Nanobody substitutions against a DUF985 domain-containing protein

The target is a DUF985 domain-containing protein from Pseudonocardiaceae: MPTPSEIIEHLGLVPLPVEGGLFTQSHRSSEASAIYYLLEPPSVSARHRLDRLEIWLFHGGSPVAMTLESPDGSISHVVLGLDVAAGQRPQVVVPAGVWQSASSLGTWSLVGTVVVPPYTDDSVEFSGS

The starting nanobody, numbered sequentially along its chain: QVQLQESGGGLVQAGGSLRLSCAASGQTSSILAMGWFRQAPGKEREFVALIILDDGSTYYADSVQGRFTISRDNAETTVYLQMNSLKPEDTAVYYCAALVIIRDGGPYLQWYWGQGTQVTVSS

In silico complex, binder last:
Amino acid sequence: MPTPSEIIEHLGLVPLPVEGGLFTQSHRSSEASAIYYLLEPPSVSARHRLDRLEIWLFHGGSPVAMTLESPDGSISHVVLGLDVAAGQRPQVVVPAGVWQSASSLGTWSLVGTVVVPPYTDDSVEFSGS
Amino acid sequence: QVQLQESGGGLVQAGGSLRLSCAASGQTSSILAMGWFRQAPGKEREFVALIILDDGSTYYADSVQGRFTISRDNAETTVYLQMNSLKPEDTAVYYCAALVIIRDGGPYLQWYWGQGTQVTVSS
């Protein structure tokens, strides 16, 4: 199992402004953007929403707790991880307009996120600042 | 909000045992997970153990696996850390931690921390 420091060094992760966590862009095209994203408590993915689809993909470490709020006000809690028998899911789709927040449930979690169409600074809204 | 009160720290000889407790109060229905981090002198705070309150799933740092056990009291929002086979390397301030859903202005996740309790393991 790699250490967080090894992951940061070999993937070139840097702080993600405003949202939190450490990231690097792994792909960008006219079709989609993708990142590697590392969460280490007490750092969280701050509450935000996108005007487009985002898919979270678990890669390793501890599972990730996610809180999602749809535009109609309904709230769900999901755990991104590999223990499917316990109700965890290795992939979570966050539709456009859904508020999201996330935290690792252990030392660290490495995920990927894919945004379709590609992420832009104009696509994201943060709450409570 | 959520307040966390630790107890049970102290001085113990290597090979010995201690049991830490953390009681949560306030908006405890908002807590998803509770657990422990620790900070040794000159080091960063590190994860020790976590229990998911909904389903009882537990997670441990590699350094404590098999020696420490996290558990909870179902009747109250209290978690325990049973620390067995203690080593001088376990010496640290142990912080209770809670991962909480904050619902004001829409839901998001935040960690809350206790004030810490000192554990000292003498050789």

Every structure and binding effect described here is computed, not measured.

1. The binder's Pro107, in CDR3, packs against target Thr67, Glu69 and Ile75, and its backbone hydrogen-bonds to Arg47. What does changing proline 107 to threonine do to the interaction? It is predicted to tighten it greatly. Threonine keeps the Thr67, Ile75 and Arg47 contacts and adds backbone and side-chain hydrogen bonds to Glu69, though binder Gly105 loses its bond to Arg47. The gain probably comes from the backbone NH and hydroxyl that proline lacks. This variant becomes the parent sequence.

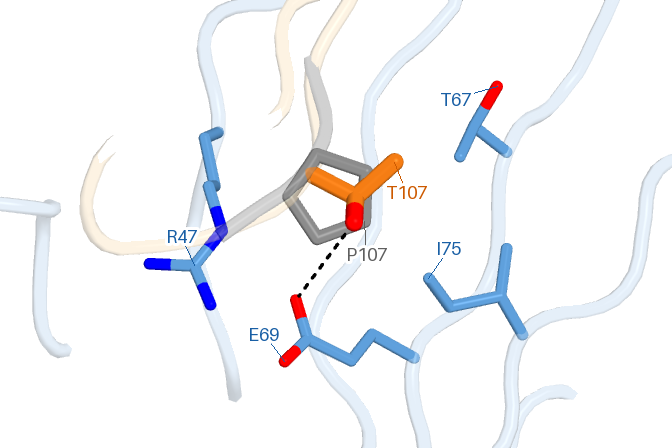
Proline 107 (gray) to threonine (orange), with target Arg47, Thr67, Glu69 and Ile75 in blue. In every panel, a dashed line is a polar contact in that particular model; some don't hold up in repeat predictions, and the text doesn't count them.

2. The binder's Gly106, in CDR3, only brushes target Arg47 and Glu69. Could you say whether glycine 106 to aspartate favours binding? It is predicted to be neutral, so the parent sequence stays. Aspartate forms a salt bridge with Arg47 and a hydrogen bond to target Ser127, but these may only offset the cost of losing glycine's flexibility.

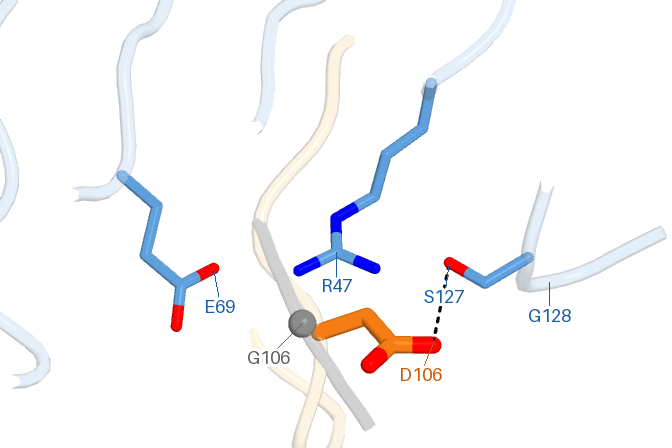
Glycine 106 to aspartate, with target Arg47, Glu69 and Ser127.

3. The binder's Leu32, in CDR1, grazes target Ala65. Is binding lower or higher after changing leucine 32 to alanine? Much lower, by prediction, and the variant has no reliable bound structure. So light a contact does not explain this; the side chain may support the neighbouring binder loops.

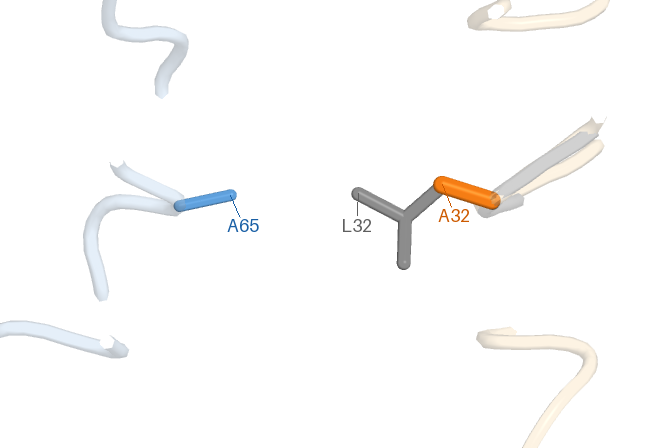
Leucine 32 to alanine, overlaid on the parent's pose, with target Ala65.

4. The binder's Leu109, in CDR3, rests on target Ala65 and Ala102, with a backbone hydrogen bond to Ser101. What does leucine 109 to tyrosine do to the interaction? It is expected to loosen it sharply, leaving the binder's placement uncertain. A large ring with a polar tip probably fits poorly against this small nonpolar patch.

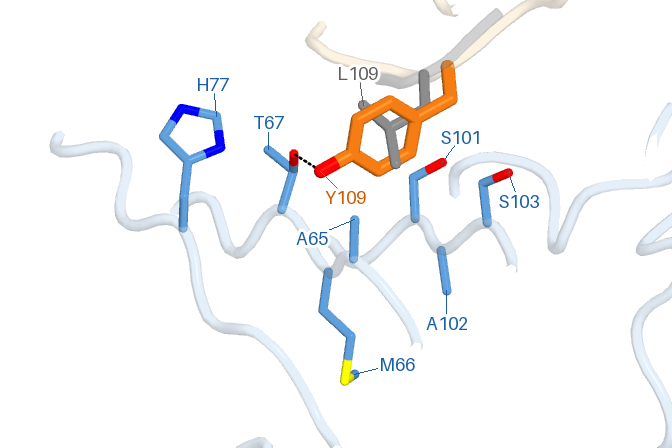
Leucine 109 to tyrosine, with target Ala65, Ser101 and Ala102.

5. The binder's Gly106 lies lightly against target Arg47 and Glu69. Is glycine 106 to tyrosine a favourable change? No, it is predicted to be strongly unfavourable. Tyrosine packs against Arg47 and target Ser127, but it may stiffen or crowd the loop without aspartate's compensating charge.

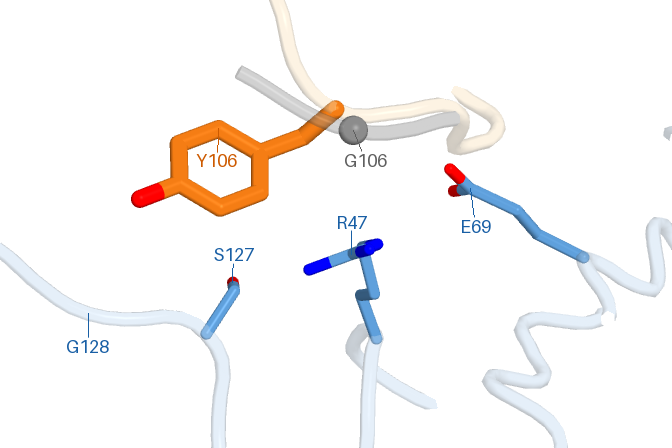
Glycine 106 to tyrosine, with target Arg47, Glu69 and Ser127.

6. The binder's Leu109 meets target Ala65 and Ala102 with its side chain and Ser101 with its backbone. Is binding lower or higher after leucine 109 to proline? Predicted binding is far lower, and no dependable pose emerges. Proline has less reach and no backbone NH, so it may spoil both the packing and the bond to Ser101.

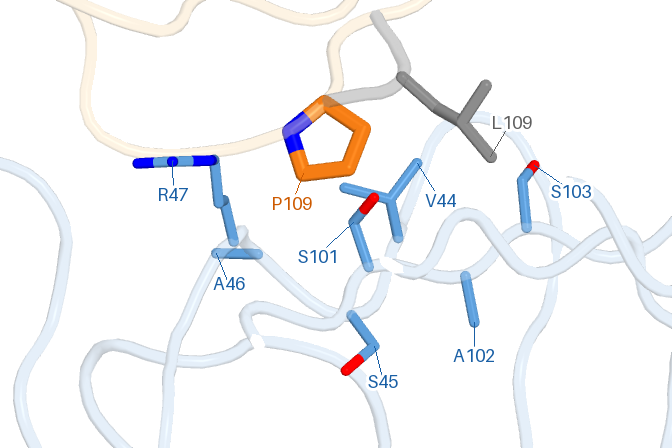
Leucine 109 to proline, with target Ser101, Ala102 and Ser103.

7. The binder's Ile101, in CDR3, sits against target His77. What does isoleucine 101 to serine do to the interaction? In the model, it loosens it greatly. Serine makes only glancing contact with His77 and target Thr67, while binder Leu32 now packs against His77. A small polar side chain probably covers the histidine ring too poorly.

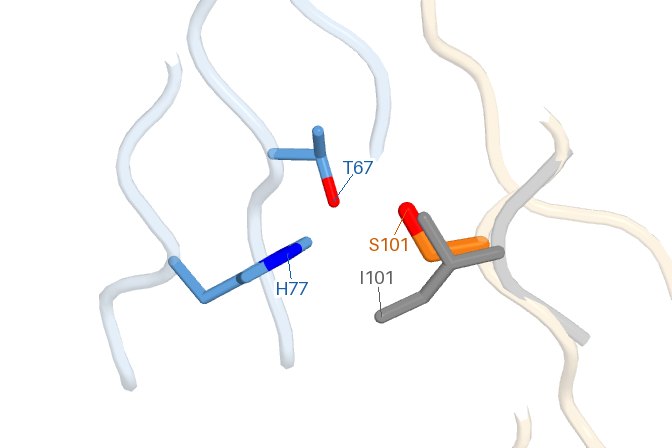
Isoleucine 101 to serine, with target Thr67 and His77.

8. The binder's Ile102, in CDR3, has no lasting contact with the target. Could you say whether isoleucine 102 to valine favours binding? Yes, it is predicted to be favourable, and it enters the parent sequence. Valine has no lasting contact either, so the interface offers no explanation; an effect on loop shape is possible.

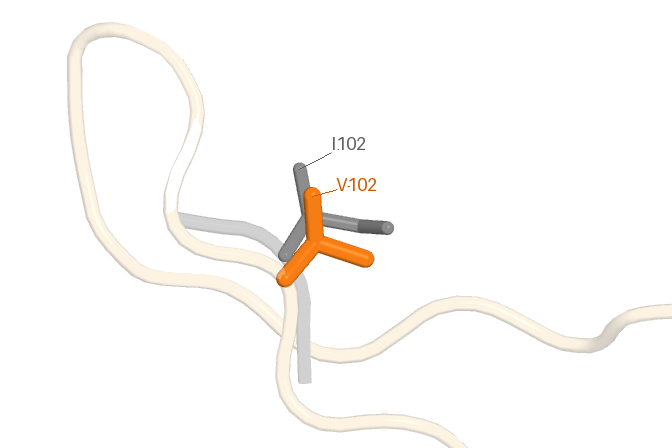
Isoleucine 102 to valine, with no target residue near enough to draw.

9. The binder's Arg103, in CDR3, packs against target Ile75. Is binding lower or higher after arginine 103 to leucine? It is computed to be lower. Leucine hardly reaches Ile75, suggesting that arginine's length matters. A hydrogen bond appears between binder Tyr59 and target Gln88 but does not make up the loss.

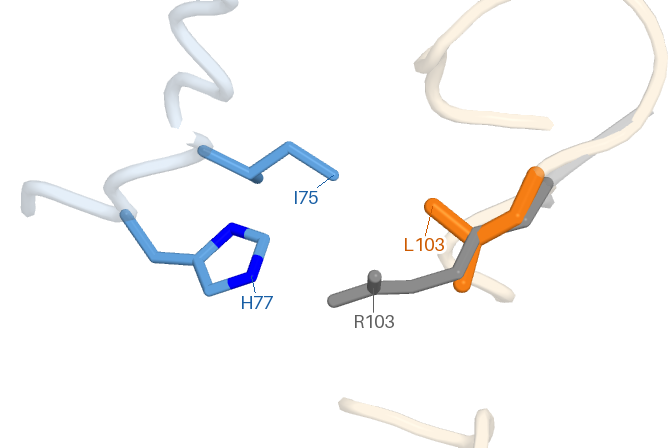
Arginine 103 to leucine, with target Ile75 and His77.

10. The binder's Ile52, in CDR2, leans on target Leu105. What does isoleucine 52 to valine do to the interaction? It is predicted to tighten it greatly, and this variant becomes the parent sequence. Valine touches the same residue, so the contacts do not explain the gain. With one carbon fewer, it may let Leu105 settle more comfortably.

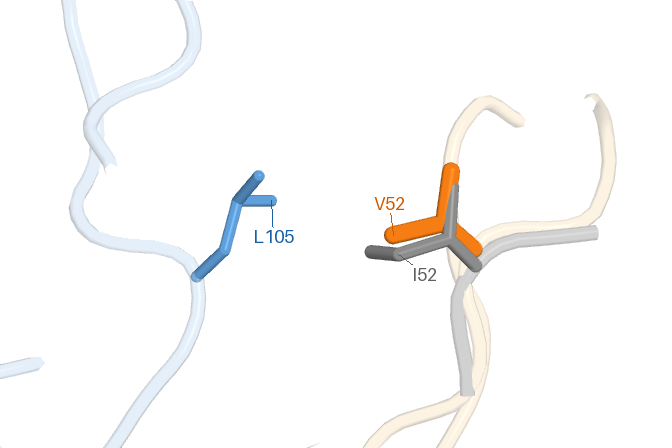
Isoleucine 52 to valine, with target Leu105.

11. The binder's Leu50, in CDR2, also packs against target Leu105. Is leucine 50 to tyrosine a favourable change? No, the prediction is strongly unfavourable. Tyrosine keeps that contact and reaches target Gly106, but its bulk probably crowds a spot that suits a compact nonpolar group.

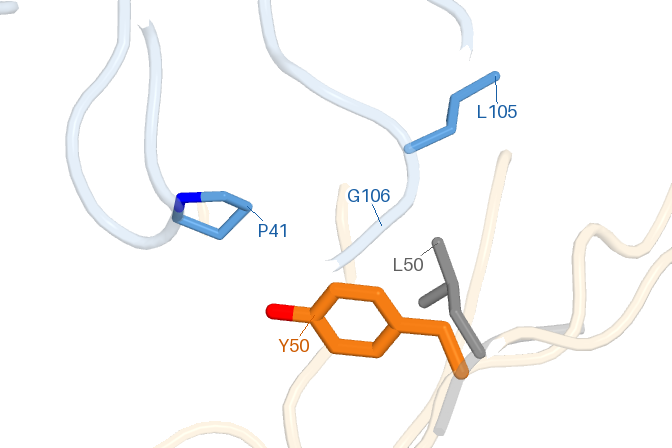
Leucine 50 to tyrosine, with target Pro41, Leu105 and Gly106.

12. The binder's Tyr108, in CDR3, lies against target Arg47. Is binding lower or higher after tyrosine 108 to threonine? Modelled binding is much lower. Threonine still touches Arg47, but the likely loss is the aromatic face, which can attract arginine's flat, positively charged end.

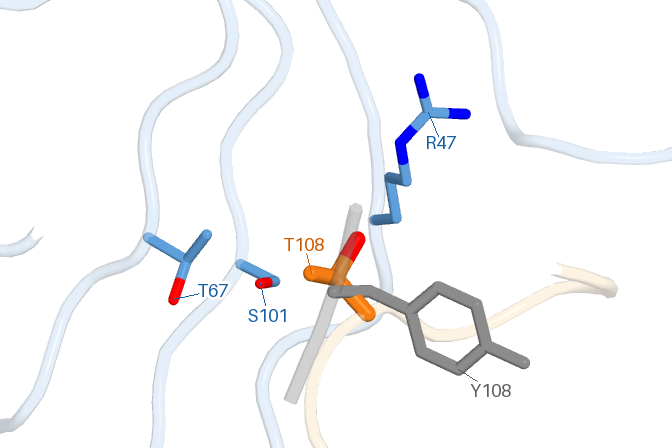
Tyrosine 108 to threonine, with target Arg47, Thr67 and Ser101.

13. The parent sequence has Tyr108 against target Arg47. What does tyrosine 108 to leucine do to the interaction? It is predicted to loosen it greatly. Leucine also packs against Arg47, so nonpolar bulk alone appears to be no substitute for the ring.

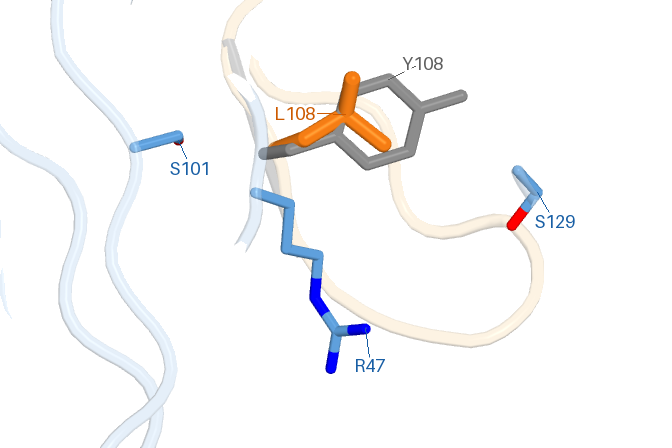
Tyrosine 108 to leucine, with target Arg47, Ser101 and Ser129.

14. The binder's Gly106 makes faint contact with target Arg47 and Glu69. Could you say whether glycine 106 to proline favours binding? No, it is expected to be unfavourable. Proline packs against Arg47 but, like tyrosine, presumably restricts the loop without supplying a salt bridge.

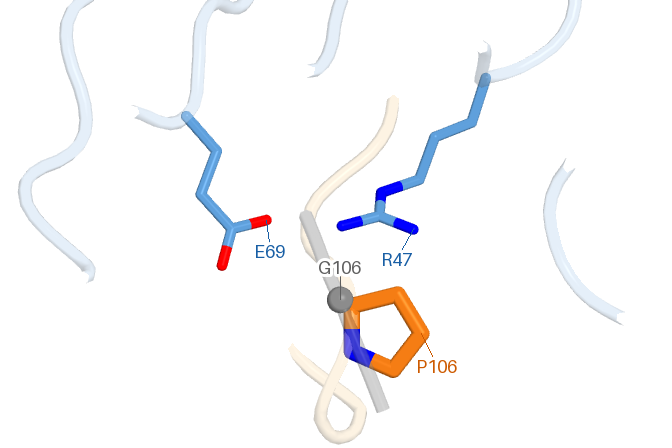
Glycine 106 to proline, with target Arg47 and Glu69.

15. The binder's Leu32 just reaches target Ala65. Is binding lower or higher after leucine 32 to valine? Neither; predicted binding is essentially the same, and the parent sequence stays. Valine packs against target His77 and perhaps retains enough branched bulk to give support that alanine cannot.

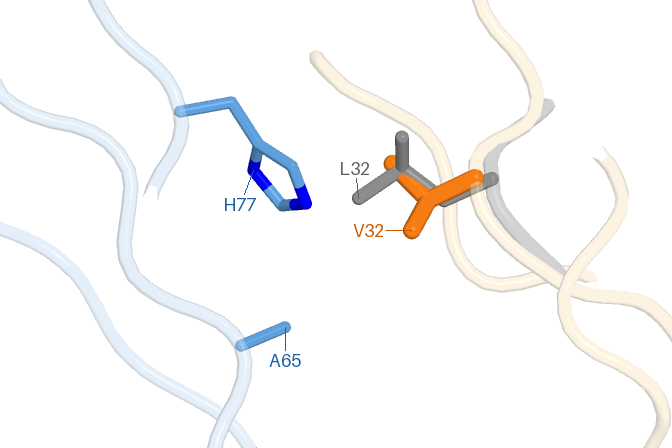
Leucine 32 to valine, with target Ala65 and His77.

The best design combines proline 107 to threonine, isoleucine 102 to valine and isoleucine 52 to valine. It is predicted to bind far better than the starting nanobody, with a confidently modelled interface.

Its sequence is: QVQLQESGGGLVQAGGSLRLSCAASGQTSSILAMGWFRQAPGKEREFVALIVLDDGSTYYADSVQGRFTISRDNAETTVYLQMNSLKPEDTAVYYCAALVIVRDGGTYLQWYWGQGTQVTVSS

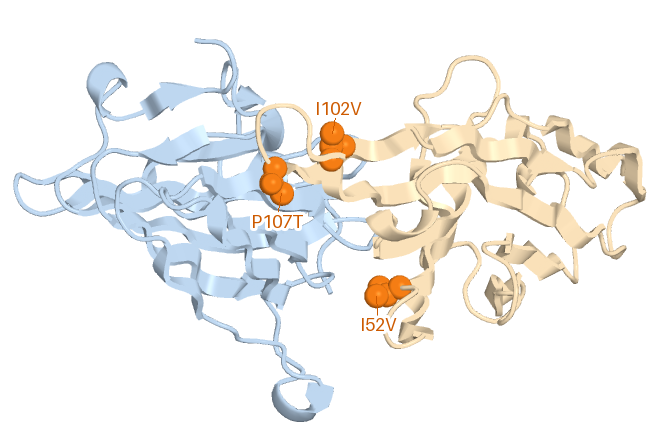
The final complex, with the target pale blue, the binder pale orange and the substituted side chains as orange spheres.

Against this target, the predictions favour a CDR3 with threonine at 107 to hydrogen-bond with target Arg47 and Glu69, an aromatic ring at 108 against Arg47, and leucine at 109 on Ala65 and Ala102, its backbone bonded to Ser101. They also favour nonpolar bulk at binder position 101 against target His77, a long arginine at 103, and valine at 102. Around target Leu105, compact nonpolar residues do best: the binder's Leu50 and Val52.

The rest of the modelled interface goes untested here. Binder Phe37, Trp111 and Trp113 cover target Pro41 and Pro42, while binder Phe47, Tyr59 and Leu99 meet target Gly106, Pro63 and Ser103, respectively.

In the binder, the predictions argue against tyrosine at 50, tyrosine or proline at 106 and 109, losing the ring at 108, and shrinking 32 to alanine or 101 to serine. Added contacts alone do not ensure better predicted binding: at binder position 106, even a new salt bridge only matches glycine.